Biochemist: The target is ferroxidase from Puccinia coronata f. sp. avenae.

Target sequence: MTLGHNQPSLPSDSHMKRVYFSSHSCPPPSFTASNLDIQEFHQISDQTLDSLSEILERLVELDHPKVTGWDVDYSSGVMNFSLGDHGTYVLNKQPPNKQIWLSSPFSGPKRFDYDKEQKCWFYGREGSELMSLLRTEIDKILEDNSFSSLLTHHS

Starting minibinder: MSRAERRREKKRRERKAVIANLEQLREELIEAAGESVDEEDRLERIQEIEDFIAFLEEILERLQ

A model of the two together, with the target as the first chain:
């Protein structure tokens, strides 16, 4: 009785690709924005941006041919991460919305809400998670996994 | 380079970066205005971009 729209939804042997698609990884029903009070927001967002700043400082200090001229500065809730001629990320806390805002030189503006259950910042319009987005974009510029490796080994 | 010169150069780089991001946001605003989505969603996206532009303009003023 469910009106699934957009797909022919015929479960037959000739549609084995659809069975694999639906069982492969139906993503969780997306993230849920938690109702944070302002104190929780500052604690969680500060922890996120402080950790990211430390990781980016390690990144720009690598002996890596592609990070020449890269720099990161984080103060007063605003982070500027410059990738030389590729552009600059600007991240900031937005307390009235209890969000982290990102301006990406590659993918444009994102407003992230926090999901306390999944412990991540996500952008509901795209279903994207903050660290995954940065990982994808920065590793593409570096043409290796140097940034992802720093994220994985950061404790 | 003197300490004052390094601070001035860092500020100049930051201003340039913010200006470049503003230019990208203005392009995104034009694209958002032409998106074929429902009107409410389109207006929310436009407002998001306008809020980012206003925030970055404020940052740019502080870097003067």
């Amino acid at each position: 009785m469910t009106l699934g729209h957009n797909q022919p939804s015929l479960p037959s042997d000739s549609h084995m690709k659809r069975v694999y698609f639906s069982s492969h990884s139906c993503p969780p029903p997306s993230f849920t924005a938690s109702n944070l009070d302002i104190q929780e927001f500052h604690q969680i967002s500060d922890q996120t941006l402080d950790s990211l700043s430390e990781i980016l400082e390690r990144l720009v200090e690598l002996d890596h041919p592609k990070v020449t001229g890269w720099d990161v500065d984080y103060s007063s809730g605003v982070m500027n991460f410059s990738l030389g001629d590729h552009g600059t990320y600007v991240l900031n806390k937005q307390p009235p919305n209890k969000q982290i805002w990102l301006s990406s030189p590659f993918s444009g503006p994102k407003r992230f809400d926090y999901d306390k259950e999944q412990k991540c910042w996500f952008y509901g319009r795209e279903g994207s998670e903050l660290m995954s987005l940065l990982r994808t974009e920065i590793d593409k510029i570096l043409e290796d996994n140097s940034f992802s490796s720093l994220l994985t080994h950061h404790s | 380079m003197s300490r004052a010169e390094r601070r001035r150069e860092k500020k100049r780089r930051e201003r340039k970066a913010v200006i470049a991001n503003l230019e990208q946001l203005r392009e995104e605003l034009i694209e958002a205005a032409g998106e074929s989505v429902d009107e409410e969603d389109r207006l929310e996206r436009i407002q998001e971009i306008e809020d980012f532009i206003a925030f970055l303009e404020e940052i740019l003023e502080r870097l003067q």

Structural biologist: The complexes are computed models, so every binding outcome is a prediction rather than a measurement.

Biochemist: What happens with serine in place of the binder's Asp41 and lysine in place of Glu48?

Structural biologist: The predicted effect is negative, and the binder cannot be placed reliably. In the starting design's second helix, Asp41 forms a salt bridge with target Arg125, while Glu48 rests against target Arg111 and hydrogen-bonds to Tyr123. Losing acids near arginines probably hurts, though neither replacement is isolated.

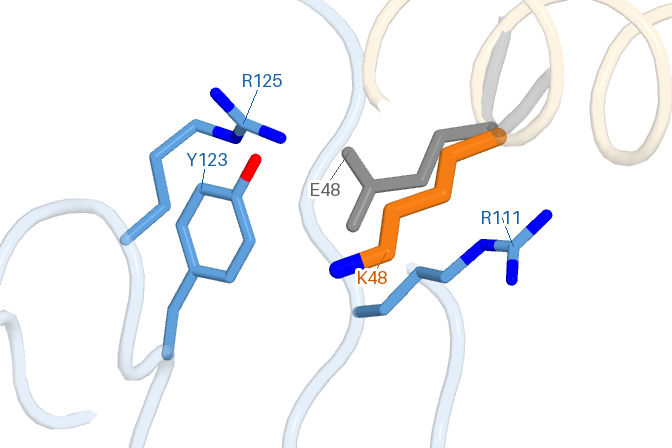
Lysine (orange) in place of Glu48 (gray), with target Arg111, Tyr123 and Arg125 (blue). Here and below, any dashes link polar atoms that lie close in one sampled model; the text counts only contacts that most of the models share.

Biochemist: And tryptophan in place of Glu44, on that helix?

Structural biologist: The prediction is essentially unchanged. Glutamate only grazes target Arg125; tryptophan lies against both it and Tyr123, without evident benefit.

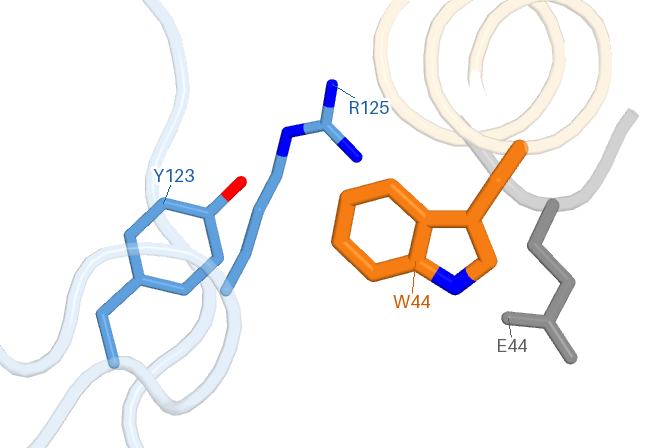
Tryptophan in place of Glu44, with target Tyr123 and Arg125.

Biochemist: What about tyrosine in place of Glu48?

Structural biologist: That is computed to be unfavorable, with no dependable pose. A bulky, neutral ring presumably cannot reproduce glutamate's fit against target Arg111 and Tyr123.

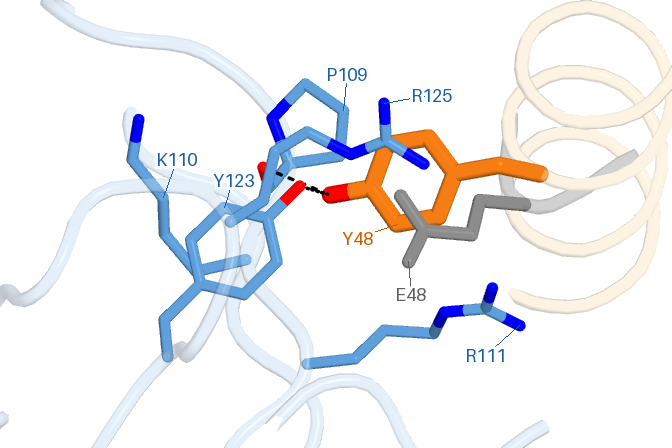
Tyrosine in place of Glu48, with target Arg111, Tyr123 and Arg125.

Biochemist: Glutamate in place of Asp51, with glutamine in place of Phe52?

Structural biologist: The predicted effect is about neutral. Glu51 keeps the packing against target Trp101 and the salt bridge to Arg111. Gln52 touches fewer residues than phenylalanine but hydrogen-bonds to the target's Leu102 backbone. New hydrogen bonds from binder Gln24 and Asp41 may also compensate.

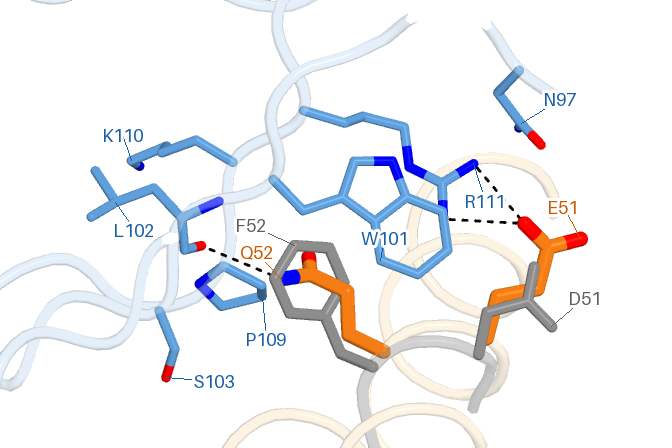
Glutamate and glutamine in place of Asp51 and Phe52, with target Trp101, Leu102 and Arg111.

Biochemist: On the first helix, how does tryptophan in place of Leu25 fare?

Structural biologist: Its predicted effect is negative. Leucine sits against target Pro109, whereas the variant has no trustworthy placement, perhaps because tryptophan is too large.

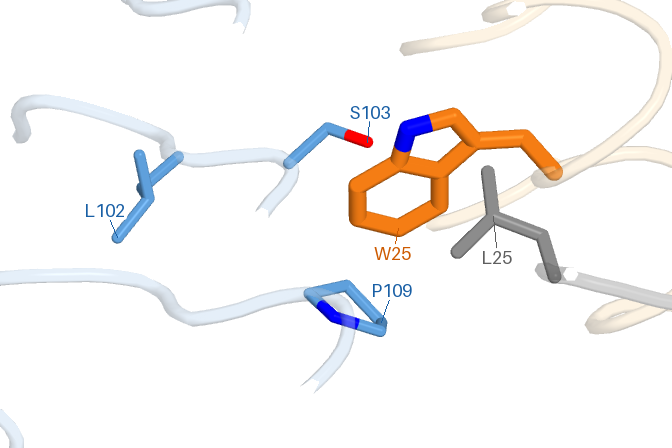
Tryptophan in place of Leu25, with target Leu102, Ser103 and Pro109.

Biochemist: Aspartate in place of Arg45, plus glycine in place of Phe55?

Structural biologist: The pair is computed to be unfavorable, leaving the pose uncertain. Arg45 originally lies against target Arg125, and Phe55 against target Asn92 and Trp101. Glycine removes the ring and may loosen the second helix, possibly outweighing any relief of charge repulsion.

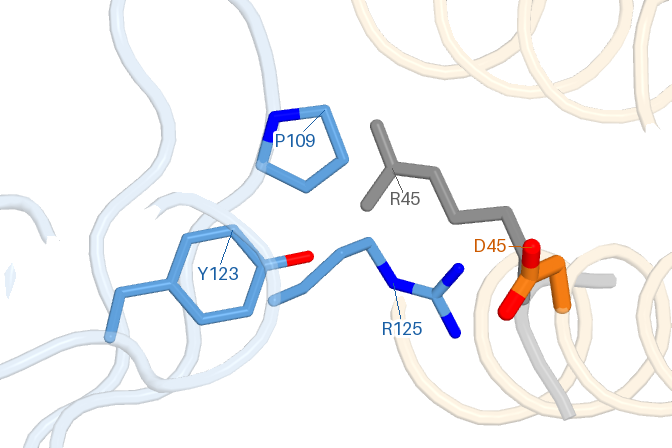
Aspartate in place of Arg45, with target Pro109, Tyr123 and Arg125.

Biochemist: Suppose serine goes in place of both Glu44 and Glu48?

Structural biologist: The predicted effect is negative, with no convincing pose. Glu44 contributes little contact, so losing Glu48's reach to target Arg111 and Tyr123 seems the likelier cause.

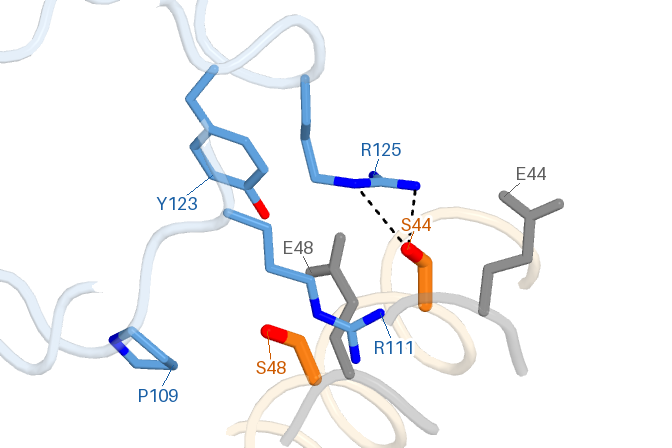
Serines in place of Glu44 and Glu48, with target Arg111, Tyr123 and Arg125.

Biochemist: And aspartate in place of Glu48, with tyrosine in place of Phe52?

Structural biologist: Though conservative, these are computed to be unfavorable, and placement is unreliable. Aspartate may fall short of target Tyr123, or the added hydroxyl may fit poorly near target Trp101.

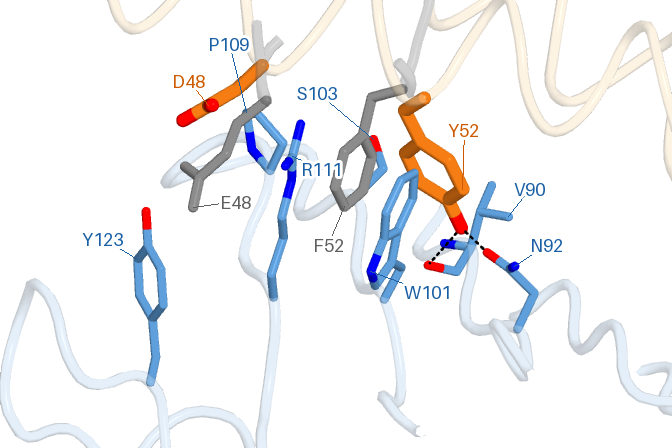
Aspartate and tyrosine in place of Glu48 and Phe52, with target Trp101, Arg111 and Tyr123.

Biochemist: Serine in place of Arg45, and isoleucine in place of Phe52?

Structural biologist: Again the predicted effect is negative, without a credible pose. Branched isoleucine may not match the flat ring's fit around target Trp101 and Pro109, but removing Arg45 could also matter.

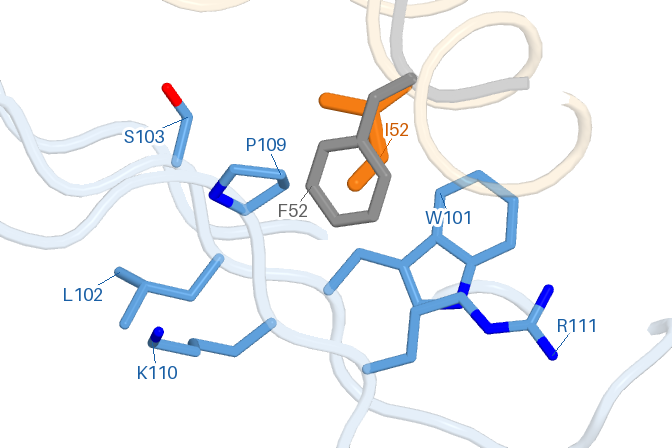
Isoleucine in place of Phe52, with target Trp101, Leu102 and Pro109.

Biochemist: What does lysine in place of Gln24 do?

Structural biologist: It is computed to make little difference. This first-helix glutamine skims the target loop around Pro105. Lysine settles against that proline, and binder Arg45 gains contact with target Pro109, yet the starting design remains the current lead.

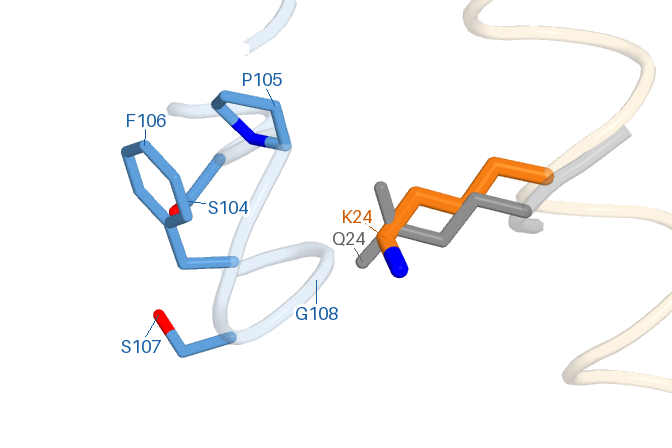
Lysine in place of Gln24, with target Ser104, Pro105 and Ser107.

Biochemist: Glutamine in place of Leu25, together with asparagine in place of Asp38?

Structural biologist: The predicted effect is strongly positive, making this variant the current lead. Gln25 only brushes target Pro109, and binder loop position 38 has no steady target contact before or after. The binder shifts: its Lys11 gains a salt bridge to target Asp73 and a hydrogen bond to Ser75, while its Ala17 and Asn21 leave target Thr88. This repositioning may explain the gain, but neither replacement can be credited alone.

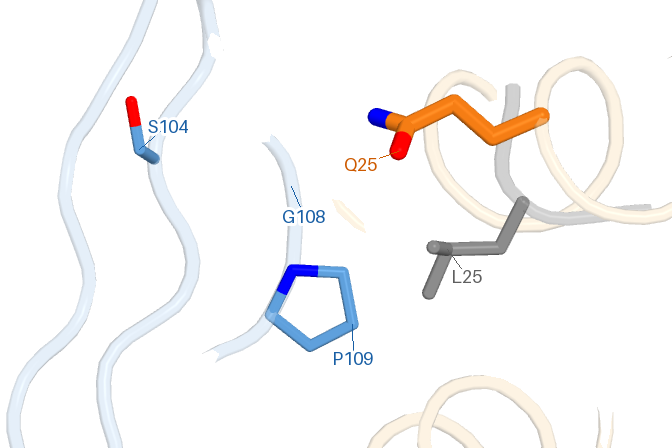
Glutamine in place of Leu25, with target Ser104, Gly108 and Pro109.

Biochemist: Carrying both forward, what about tyrosine in place of Lys10 and lysine in place of Arg45?

Structural biologist: That is computed to be strongly unfavorable. Lys10's salt bridge to target Asp71 disappears, as does Arg45's to target Glu126, and binder Lys11 loses its bond to target Ser75. The lost charge pairs plausibly outweigh a new hydrogen bond from Glu14 to target Thr88.

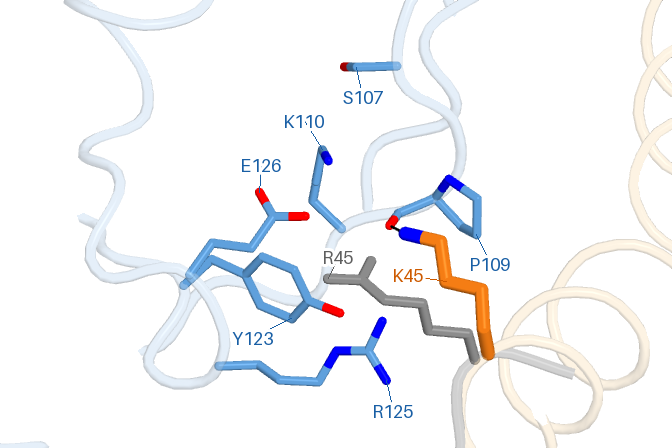
Lysine in place of Arg45, with target Lys110, Arg125 and Glu126.

Biochemist: Leucine in place of Arg45, with tyrosine in place of Glu48?

Structural biologist: A large negative effect is predicted, with no reliable pose. In the current lead, Arg45 pairs with target Glu126 and Glu48 with target Arg125. Neither new side chain can form those salt bridges.

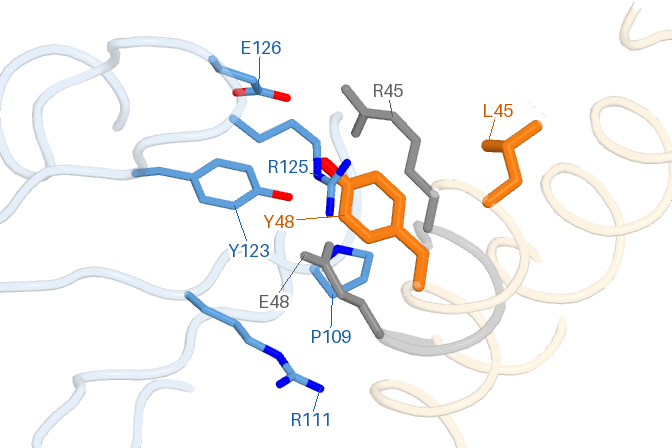
Leucine and tyrosine in place of Arg45 and Glu48, with target Arg125 and Glu126.

Biochemist: How about glutamine in place of Glu14, on the first helix?

Structural biologist: It is computed to be unfavorable. Glutamate hydrogen-bonds to target Asn80 and Ser82; glutamine keeps only the Asn80 bond, and binder Arg15 loses its own bond to Asn80. The carboxylate probably supports this network better.

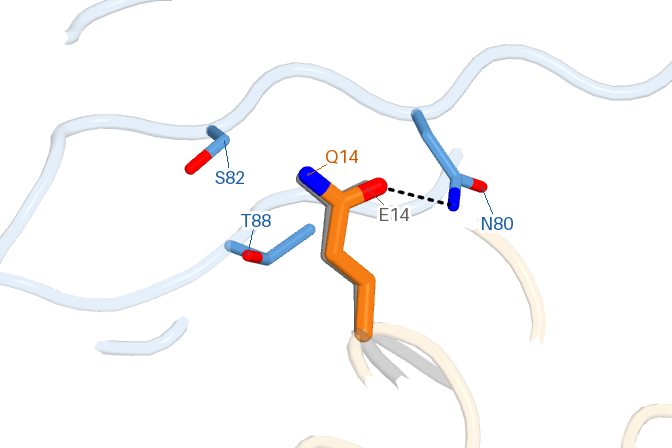
Glutamine in place of Glu14, with target Asn80, Ser82 and Thr88.

Biochemist: And glutamine in place of Phe52, now by itself?

Structural biologist: Here the predicted effect is negative. Glutamine retains contact with target Trp101 and bonds to the Leu102 backbone, but gives up packing against Val90, Leu102 and Ser103, apparently a poor trade. The earlier neutral variant also carried Glu51 and began from a different pose.

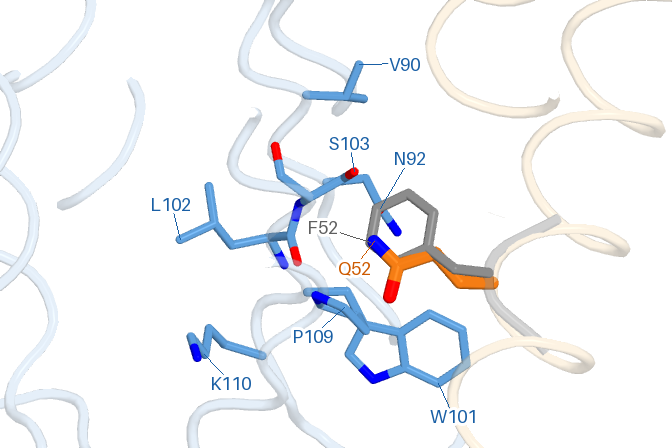
Glutamine in place of Phe52, with target Val90, Trp101 and Leu102.

Biochemist: Histidine in place of Lys10, plus alanine in place of Phe52?

Structural biologist: Together they are computed to be highly unfavorable. Histidine loses the salt bridge to target Asp71, and alanine scarcely reaches target Trp101. Both helices seem to lose an anchor, although binder Leu56 gains contact with target Val90.

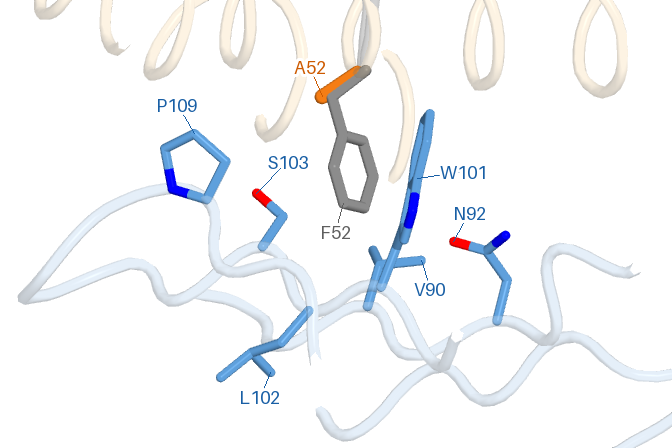
Alanine in place of Phe52, with target Val90, Trp101 and Pro109.

Biochemist: What follows from isoleucine in place of Arg7?

Structural biologist: The predicted effect is negative. Arginine, early in the first helix, pairs with target Asp73; isoleucine makes no lasting contact. Binder Lys11 and Glu14 also lose hydrogen bonds, suggesting that the salt bridge steadies this stretch.

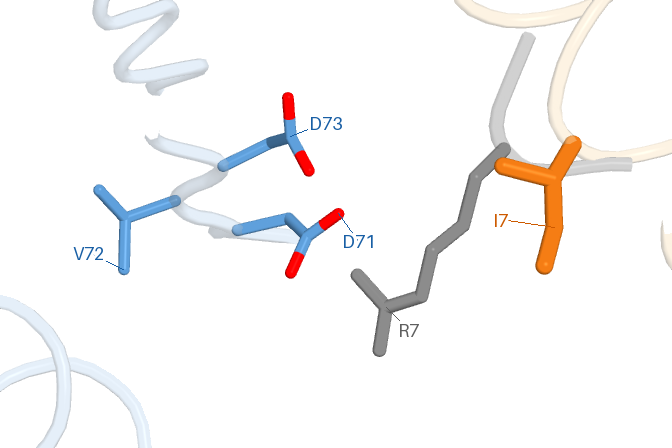
Isoleucine in place of Arg7, with target Asp71, Val72 and Asp73.

Biochemist: And isoleucine in place of Arg15?

Structural biologist: This is computed to be favorable and becomes the current lead. Arginine's hydrogen bond to target Asn80 goes, and isoleucine hardly meets the target. However, binder Lys11, one turn away, trades its bond to target Ser75 for bonds to the Asp73 and Val78 backbones and packing against Val78. The benefit may therefore be indirect.

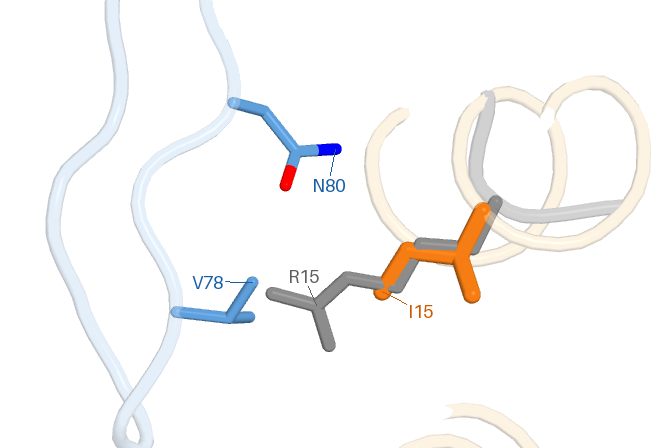
Isoleucine in place of Arg15, with target Val78 and Asn80.

Biochemist: Which design comes out best overall?

Structural biologist: The one with isoleucine in place of Arg15, glutamine in place of Leu25 and asparagine in place of Asp38. Its predicted binding is far better than the starting design's, and its interface is modeled with confidence.

Final sequence: MSRAERRREKKRREIKAVIANLEQQREELIEAAGESVNEEDRLERIQEIEDFIAFLEEILERLQ

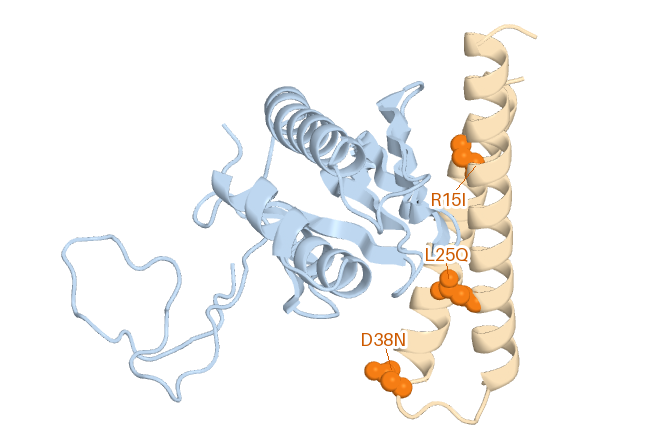
The final complex, with the target pale blue, the binder pale orange and the replaced side chains as orange spheres.

Biochemist: What does this target want from a binder?

Structural biologist: The predictions favor complementary charges flanking a nonpolar center. On the first helix, that means basic Arg7, Lys10 and Lys11 facing target Asp71 and Asp73, and acidic Glu14 bonding to target Asn80 and Ser82. On the second, acids at 41, 44, 48 and 51 meet target Arg125 and Arg111, though position 44 tolerates tryptophan in the starting design.

Between these patches, the models favor phenylalanine at binder position 52, against target Trp101, Leu102 and Pro109, with further packing from binder Val18, Leu22, Ile49 and Phe55. They also prefer Ile15 and the combination of Gln25 with Asn38, despite little direct contact.

They disfavor removing the charge at binder positions 7 or 14, and probably 10, putting tryptophan at 25, replacing Glu48, or shrinking Phe52.